# A minibinder for a hemerythrin-like domain

The target is a hemerythrin-like domain-containing protein from Gammaproteobacteria: MSTITRALHQEHADCDAHFSAAEAAVSESDWDTGRICFARFKQSLEAHLAKEEQVLFPEFERRTGMTAGPTAVMRQEHEQMRWLLEDLESAVFQADAERFLGLAESLMILIQQHNMKEENMLYPMADRAIPLSPEFLAALAVDPEALA

The starting design is a 73-residue minibinder: SKAEFERVHYLIFEAPGQPTDELLDEAERILDELAKTADIDDAYLVMFYQVQVAQTRREAAADRARRRASGLQ

This is the structural model for those sequences.
């Protein structure tokens, strides 16, 4: 079993679930629930992006020698996600459903394309390139019990 | 093949503005050649950049459609 691929794919699924909950609540004009679900989504996504930028991508770049390659593309897409998150946060606080749902559609498309590239190309490359030391697994916050 | 992947990356992302179809056609040609002899690690990288080319073509087509609609107004 490919440890990096499986663990981070699960984090994608968890983030997607939080996003779907926020979008559903806003669609029903349930702004209290929408704000709570959006905060959970934002926290989950930002933590996932930071883990990749601080641990996964640097180690991939070190092991492969590719600094102007796929991780540079992923970092650029992370910045696009951060800009959309800021706008979504503003829209959910202002209870602006039309703006929120339009921005949410843009972010959903970006995430789907981004996650597909990671899950099917980048994470498998990382699984082959990076030795899975206890230090690396701890830094990536991968639960060793997930291997049992 | 590192130099060839760096060239592909440049053609897709570092050319000013939206890359032209000619630049994307060249990137795709290089990727097609790389695919013929790629080991498994390079095959993942070829697939990654093939997706990027397709994505970039879709964005360019959407931009052209938006400009035509605006020019008709």
């Amino acid at each position: 079993m490919s440890t990096i691929t499986r663990a981070l794919h699960q984090e994608h699924a968890d983030c997607d679930a939080h996003f779907s909950a926020a979008e559903a609540a806003v669609s029903e004009s349930d702004w209290d629930t929408g704000r709570i679900c959006f905060a959970r989504f934002k926290q989950s996504l930002e933590a996932h992006l930071a883990k990749e930028e601080q641990v996964l991508f640097p180690e991939f770049e070190r092991r492969t020698g590719m600094t102007a390659g796929p991780t540079a593309v992923m970092r650029q897409e992370h910045e696009q996600m951060r800009w959309l998150l800021e706008d979504l946060e503003s829209a959910v606080f202002q209870a602006d459903a039309e703006r929120f749902l339009g921005l949410a559609e843009s972010l959903m498309i970006l995430i789907q394309q981004h996650n597909m590239k990671e899950e099917n190309m980048l994470y498998p490359m990382a699984d082959r390139a990076i030795p899975l030391s206890p230090e690396f697994l701890a830094a990536l916050a991968v639960d060793p019990e997930a291997l049992a | 093949s590192k130099a060839e992947f760096e060239r592909v990356h440049y053609l897709i992302f570092e050319a000013p503005g939206q890359p032209t179809d000619e630049l994307l056609d060249e990137a795709e040609r290089i990727l097609d050649e790389l695919a013929k002899t790629a080991d498994i690690d390079d095959a993942y990288l070829v697939m990654f950049y093939q997706v990027q080319v397709a994505q970039t073509r879709r964005e360019a087509a959407a931009d052209r459609a938006r400009r035509r609609a605006s020019g008709l107004q």

The site is mostly helical. Target M66, P70, V73, M74, M116, M121, P124 and M125 form a nonpolar surface, bordered by a loop at A68 and G69 and by polar E77, Q113, K117 and R128. The binder lays helix 3 across this surface, while helix 1 meets the loop and V73. All structures and binding effects here are model predictions, and experiments might show something different.

## Helix 3 and the target's methionines

What does D41P do in helix 3 of the binder? It is predicted to improve binding and is carried forward. The aspartate forms a salt bridge with target R128, whereas proline only grazes R128 and M125. These contacts do not explain the gain, though proline may suit a position so near the start of a helix.

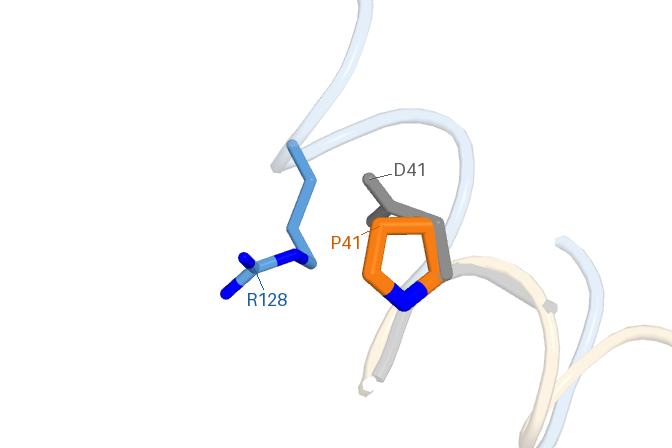
D41P beside target R128, with the old side chain gray, the new one orange and target residues blue, as in all the close-ups. Each close-up shows one of several predicted models, with close polar atoms joined by dashes; the text counts only contacts that most of the models share.

How does M47R, further along helix 3, compare? It ranks level with the best design so far and is not kept. Both side chains lie against target M121, so arginine's hydrocarbon stem can probably stand in for methionine.

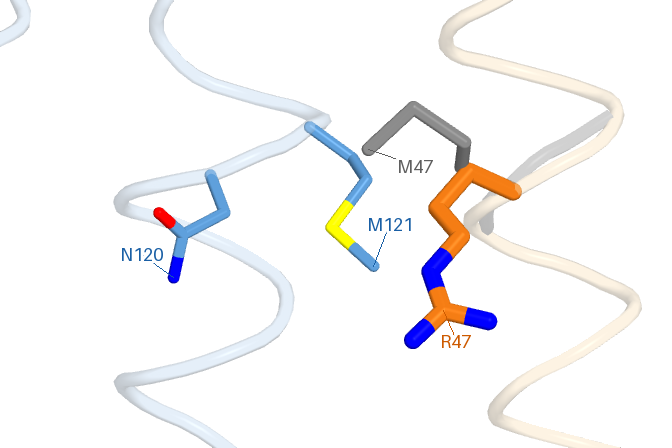
M47R with target N120 and M121.

What happens with L45V, in the same helix? Predicted affinity falls sharply. Leucine touches target M66, P70 and M125, but valine reaches only M66. Binder H9 also loses target G69, and binder Q52 stops resting on target K117. The shorter side chain likely leaves a nonpolar hollow underfilled.

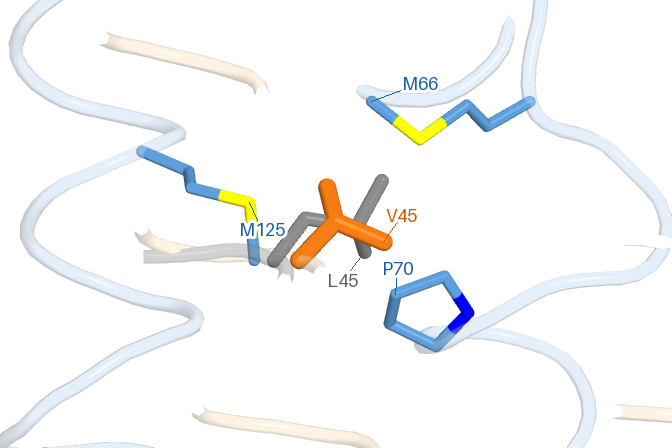
L45V with target M66, P70 and M125.

How does a mutant combining F13L, P41Y, Y44R and F48Y fare? It scores far below the best design so far, and its placement on the target is uncertain. Before the changes, binder F13 touches target V73, Y44 covers P124 and M125, and F48 sits among P70, V73, M74, K117 and M121. A new charge or hydroxyl may be unwelcome on these largely nonpolar surfaces, but no single change can be blamed.

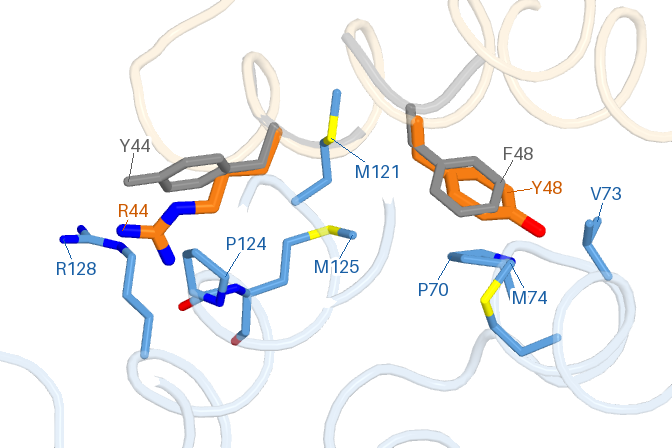
Y44R and F48Y, overlaid on the earlier pose, with target P70, M74, M121, P124 and M125.

What about a larger side chain at position 45, with L45Y? This mutant ranks worse. Tyrosine meets the same target M66, P70 and M125 as leucine. Elsewhere, binder H9 gains contact with target A68, and binder Q52 no longer rests on target K117. Taken with valine, this suggests that the hollow favors leucine's size and shape.

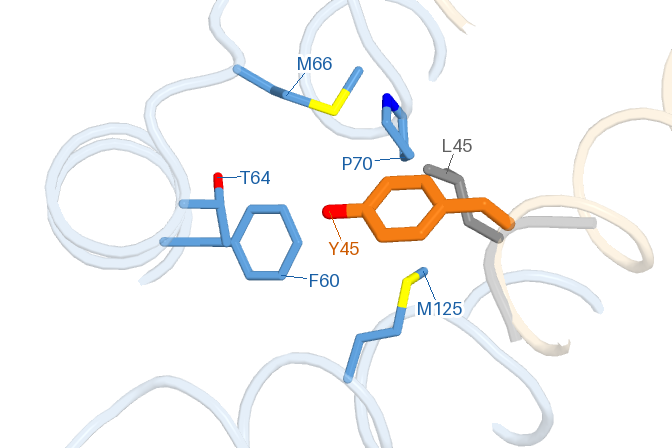
L45Y with target F60, T64, M66, P70 and M125.

## Helix 1 and the center of the site

What follows from F13M in helix 1? Predicted affinity rises, and the mutant becomes the best design so far. Methionine touches target V73, as phenylalanine does. Binder H9 gains contact with target A68, binder Q52 shifts its packing from target K117 to V73, and binder R58 gains a hydrogen bond to target Q113. The flexible side chain may let both helices settle more closely.

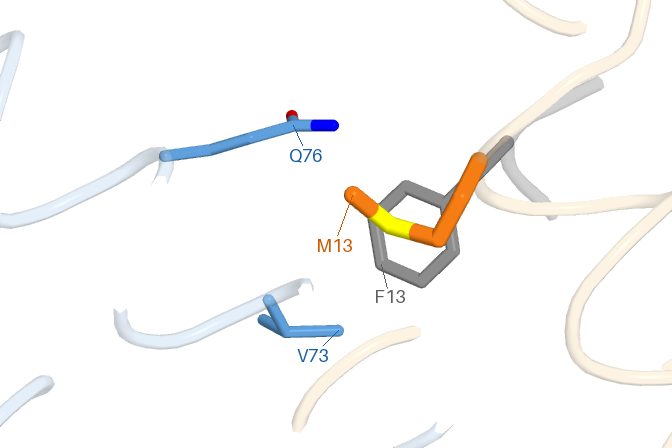
F13M with target V73 and Q76.

How do H9V, M47V, F48V and R58N act together? They are predicted to impair binding severely, and no reliable complex emerges. Valine cannot repeat the hydrogen bond from binder H9 to the backbone of target A68, and asparagine may be too short to reach target Q113. The valines in helix 3 also offer target M121 less surface. Any of these could contribute.

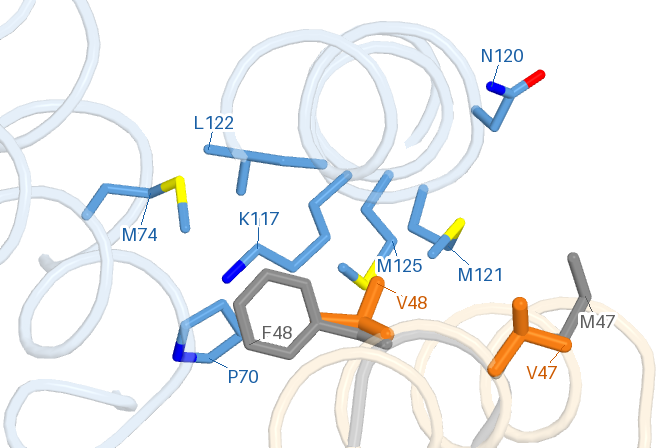
F48V and M47V, overlaid on the earlier pose, with target P70, M74, K117 and M121.

What is the effect of H9N, E14R, Y44F and F48I? The mutant ranks far worse, with no dependable pose. In the best design so far, binder H9 and, faintly, E14 meet target A68, while Y44 and F48 cover much of the nonpolar surface. Isoleucine is hydrophobic but lacks a flat ring, which may matter, although its effect is not isolated.

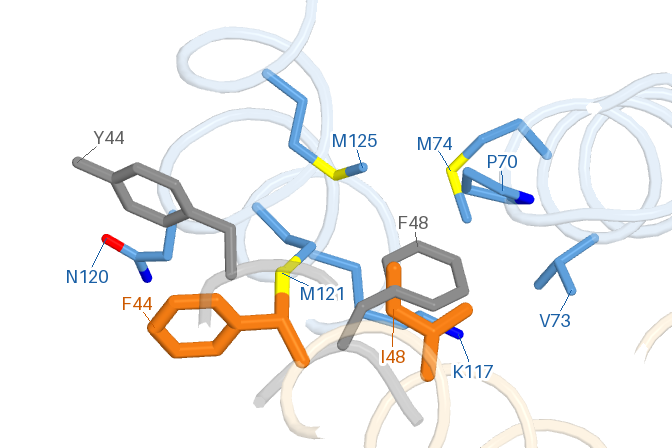
F48I and Y44F with target P70, V73, M74, M121 and M125.

And the combination of E14M, P41G, F48M and R58M? Predicted affinity drops steeply, leaving the binder's position unresolved. Methionine at 58 cannot make arginine's hydrogen bond to target Q113, and at 48 it replaces a rigid ring with a flexible chain. Binder E14 and P41 touch the target only lightly, though glycine could loosen helix 3. The causes cannot be separated.

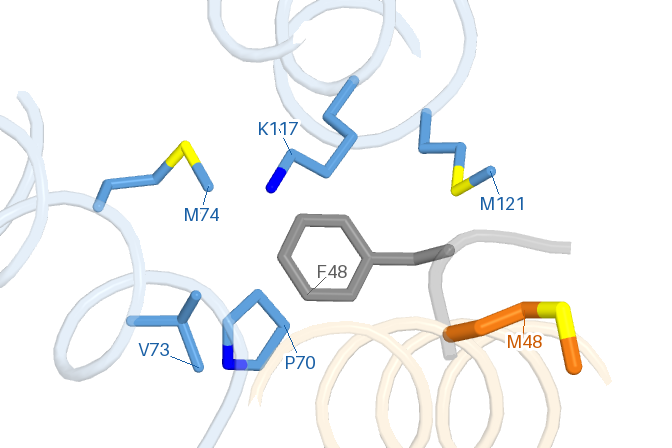
F48M with target P70, V73, M74, K117 and M121.

Where do H9N, P41Y, F48S and V51R leave the design? It scores far below the best design so far and adopts a different pose. Binder N9 makes no lasting contact, Y41 meets target M66, and S48 just brushes V73. Whereas V51 lies on target M116, K117 and M121, R51 touches V73, forms a salt bridge with E77 and hydrogen-bonds to Q76 and Q80. These polar contacts apparently cannot make up for the lost nonpolar packing.

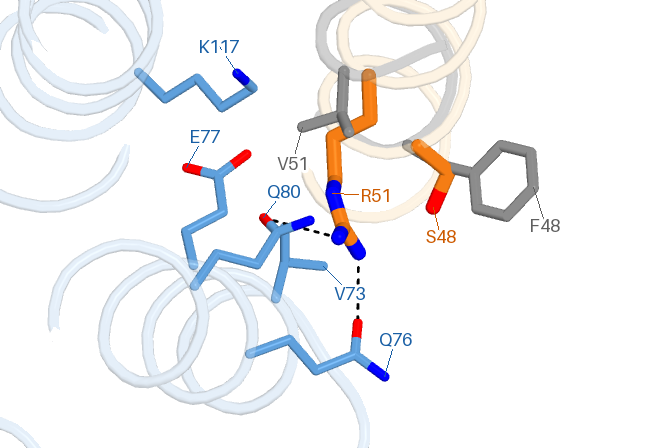
V51R and F48S, with the old binder overlaid on the new pose, near target V73, Q76, E77 and Q80.

## Around target M121

What does M47R do now that M13 is present? It is predicted to be tolerated, with no clear gain, and is again left out. Arginine keeps methionine's contact with target M121, presumably with its charged tip in solvent.

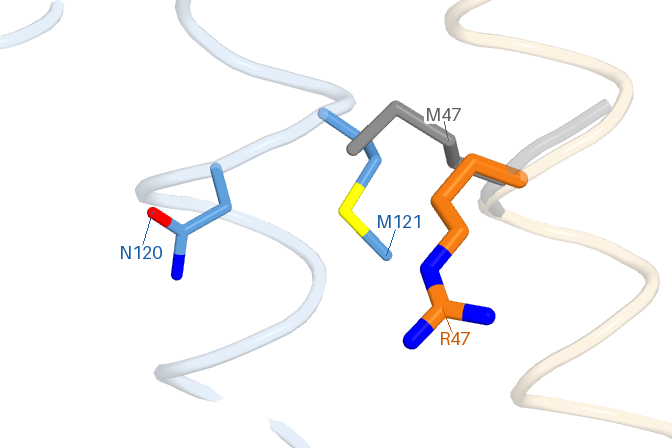
M47R beside target N120 and M121.

How do M47F, F48I, V51A and Q55E perform as a set? They are predicted to be very damaging, and the binder finds no convincing placement. The first three alter side chains that touch target M121. Binder Q55 hydrogen-bonds to target E77 and K117, so a glutamate there might be repelled by E77. Each change's share is unknown.

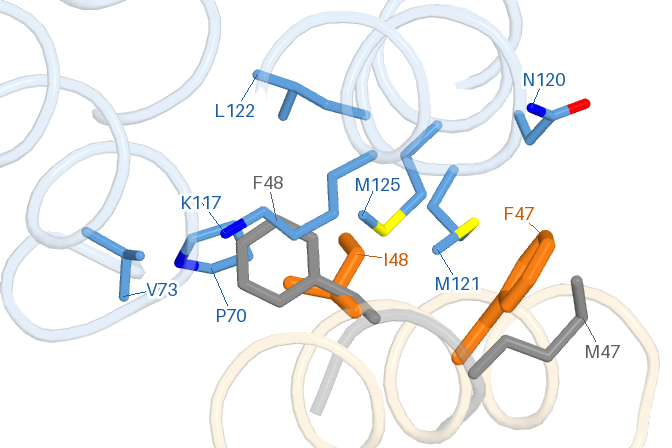
M47F and F48I, overlaid on the earlier pose, with target P70, V73, K117 and M121.

What comes of H9Q, P41F, Y44M and F48L? This mutant ranks far worse, and its pose is too uncertain to interpret. It removes the binder rings that rest on target A68 and G69, on P124 and M125, and between P70 and M121, while adding one at the edge near R128. Hydrophobic character alone may not preserve the fit.

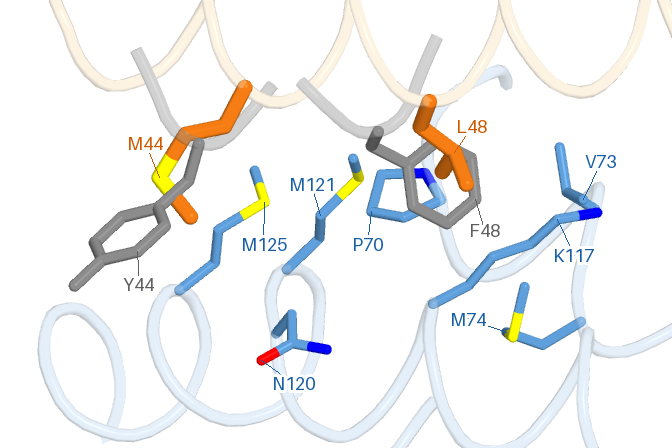
F48L and Y44M with target P70, V73, M74, M121 and M125.

## The periphery and the polar border

Does S1P, at the binder's N-terminus, make a difference? Predicted affinity is essentially unchanged, and the change is not adopted. Neither residue has a persistent contact with the target.

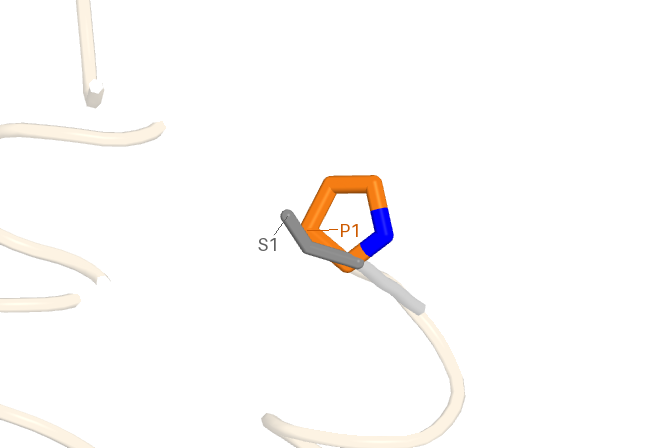
S1P, with no target residue near enough to draw.

What do Y10R, E22R, P41D and M47R do in combination? The mutant scores above the best design so far, and all four changes are carried forward. Binder D41 restores the salt bridge to target R128, R47 retains the contact with M121, and binder M13 loses touch with target V73. Positions 10 and 22, in helices 1 and 2, make no stable target contact before or after. The salt bridge is a tempting explanation, yet removing it earlier helped and M47R alone was neutral, so the source of the gain stays open.

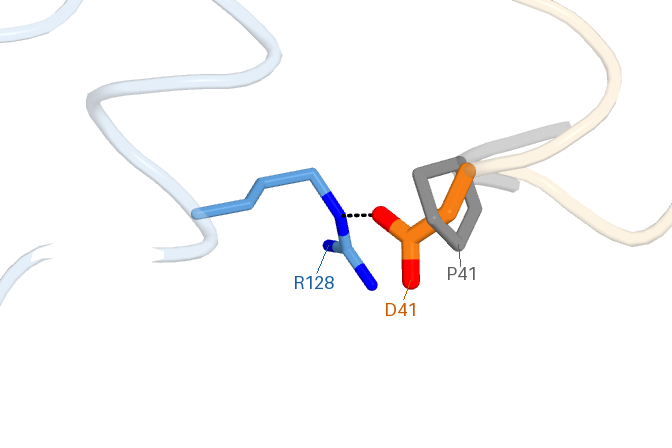
P41D with target R128.

How does the design respond to K2M, F48I, Q52I and Q55E? Binding is predicted to be greatly impaired, with no trustworthy pose. Binder K2 only skims target G65, but F48 is central, and Q52 and Q55 both hydrogen-bond to target K117. Isoleucine at 52 cannot make that bond, so packing and polar contacts may suffer together.

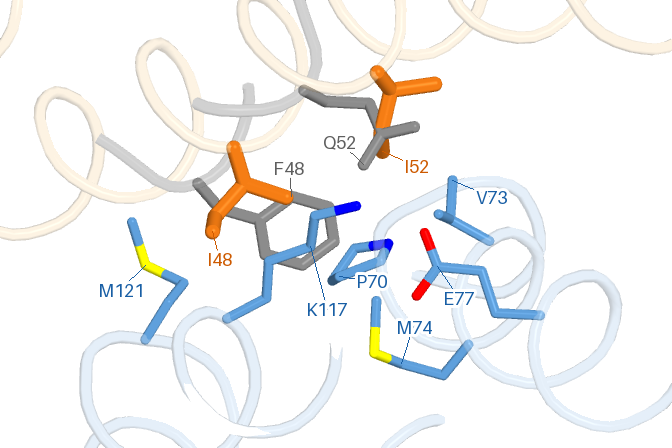
F48I and Q52I with target P70, V73, M74, E77 and K117.

What happens when D41N removes the charge at position 41? The mutant ranks about the same, and aspartate stays. The salt bridge to target R128 becomes a hydrogen bond, suggesting that this edge does not require a negative partner.

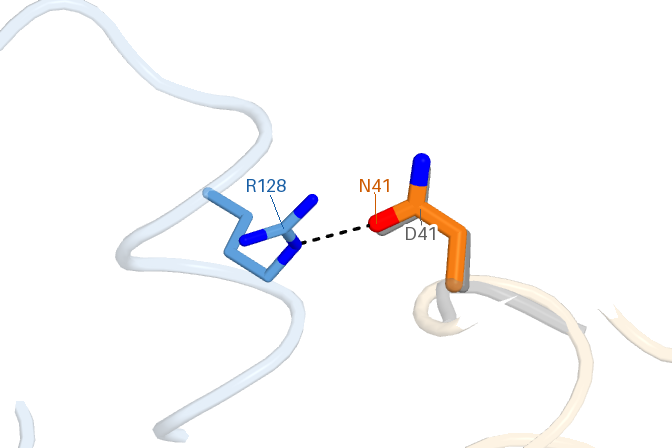
D41N with target R128.

## What the target wants

The best design overall carries Y10R, F13M, E22R and M47R, with position 41 back at aspartate. It ranks far better than the start, and its interface is predicted with confidence.

Its sequence is: SKAEFERVHRLIMEAPGQPTDRLLDEAERILDELAKTADIDDAYLVRFYQVQVAQTRREAAADRARRRASGLQ

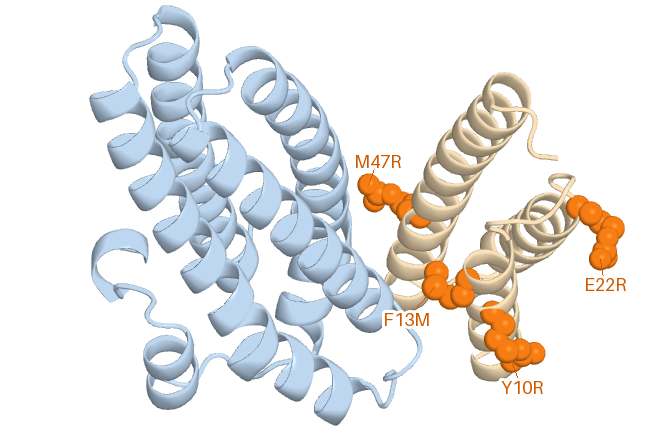
The final complex, with the target pale blue, the binder pale orange and side chains that differ from the start as orange spheres.

The predictions favor a helix with closely fitted nonpolar side chains. Binder L45 suits target M66, P70 and M125 better than either valine or tyrosine. F48 spans P70, V73, M74, K117 and M121, and every mutant replacing it ranks far worse, although each carries other changes too. Binder Y44 over P124 and M125, and V51 over M116, K117 and M121, extend this core, but are likewise never tested alone.

At the border, the best design retains H9 against the target's loop, and Q52, Q55 and R58 as hydrogen-bond partners for target K117, E77 and Q113. Methionine is favored over phenylalanine at binder position 13. Position 47 accepts methionine or arginine against target M121, and position 41 accepts aspartate, asparagine or proline near R128. The predictions argue against resizing L45, replacing F48 along with other interface residues, or trading the nonpolar core for new polar contacts.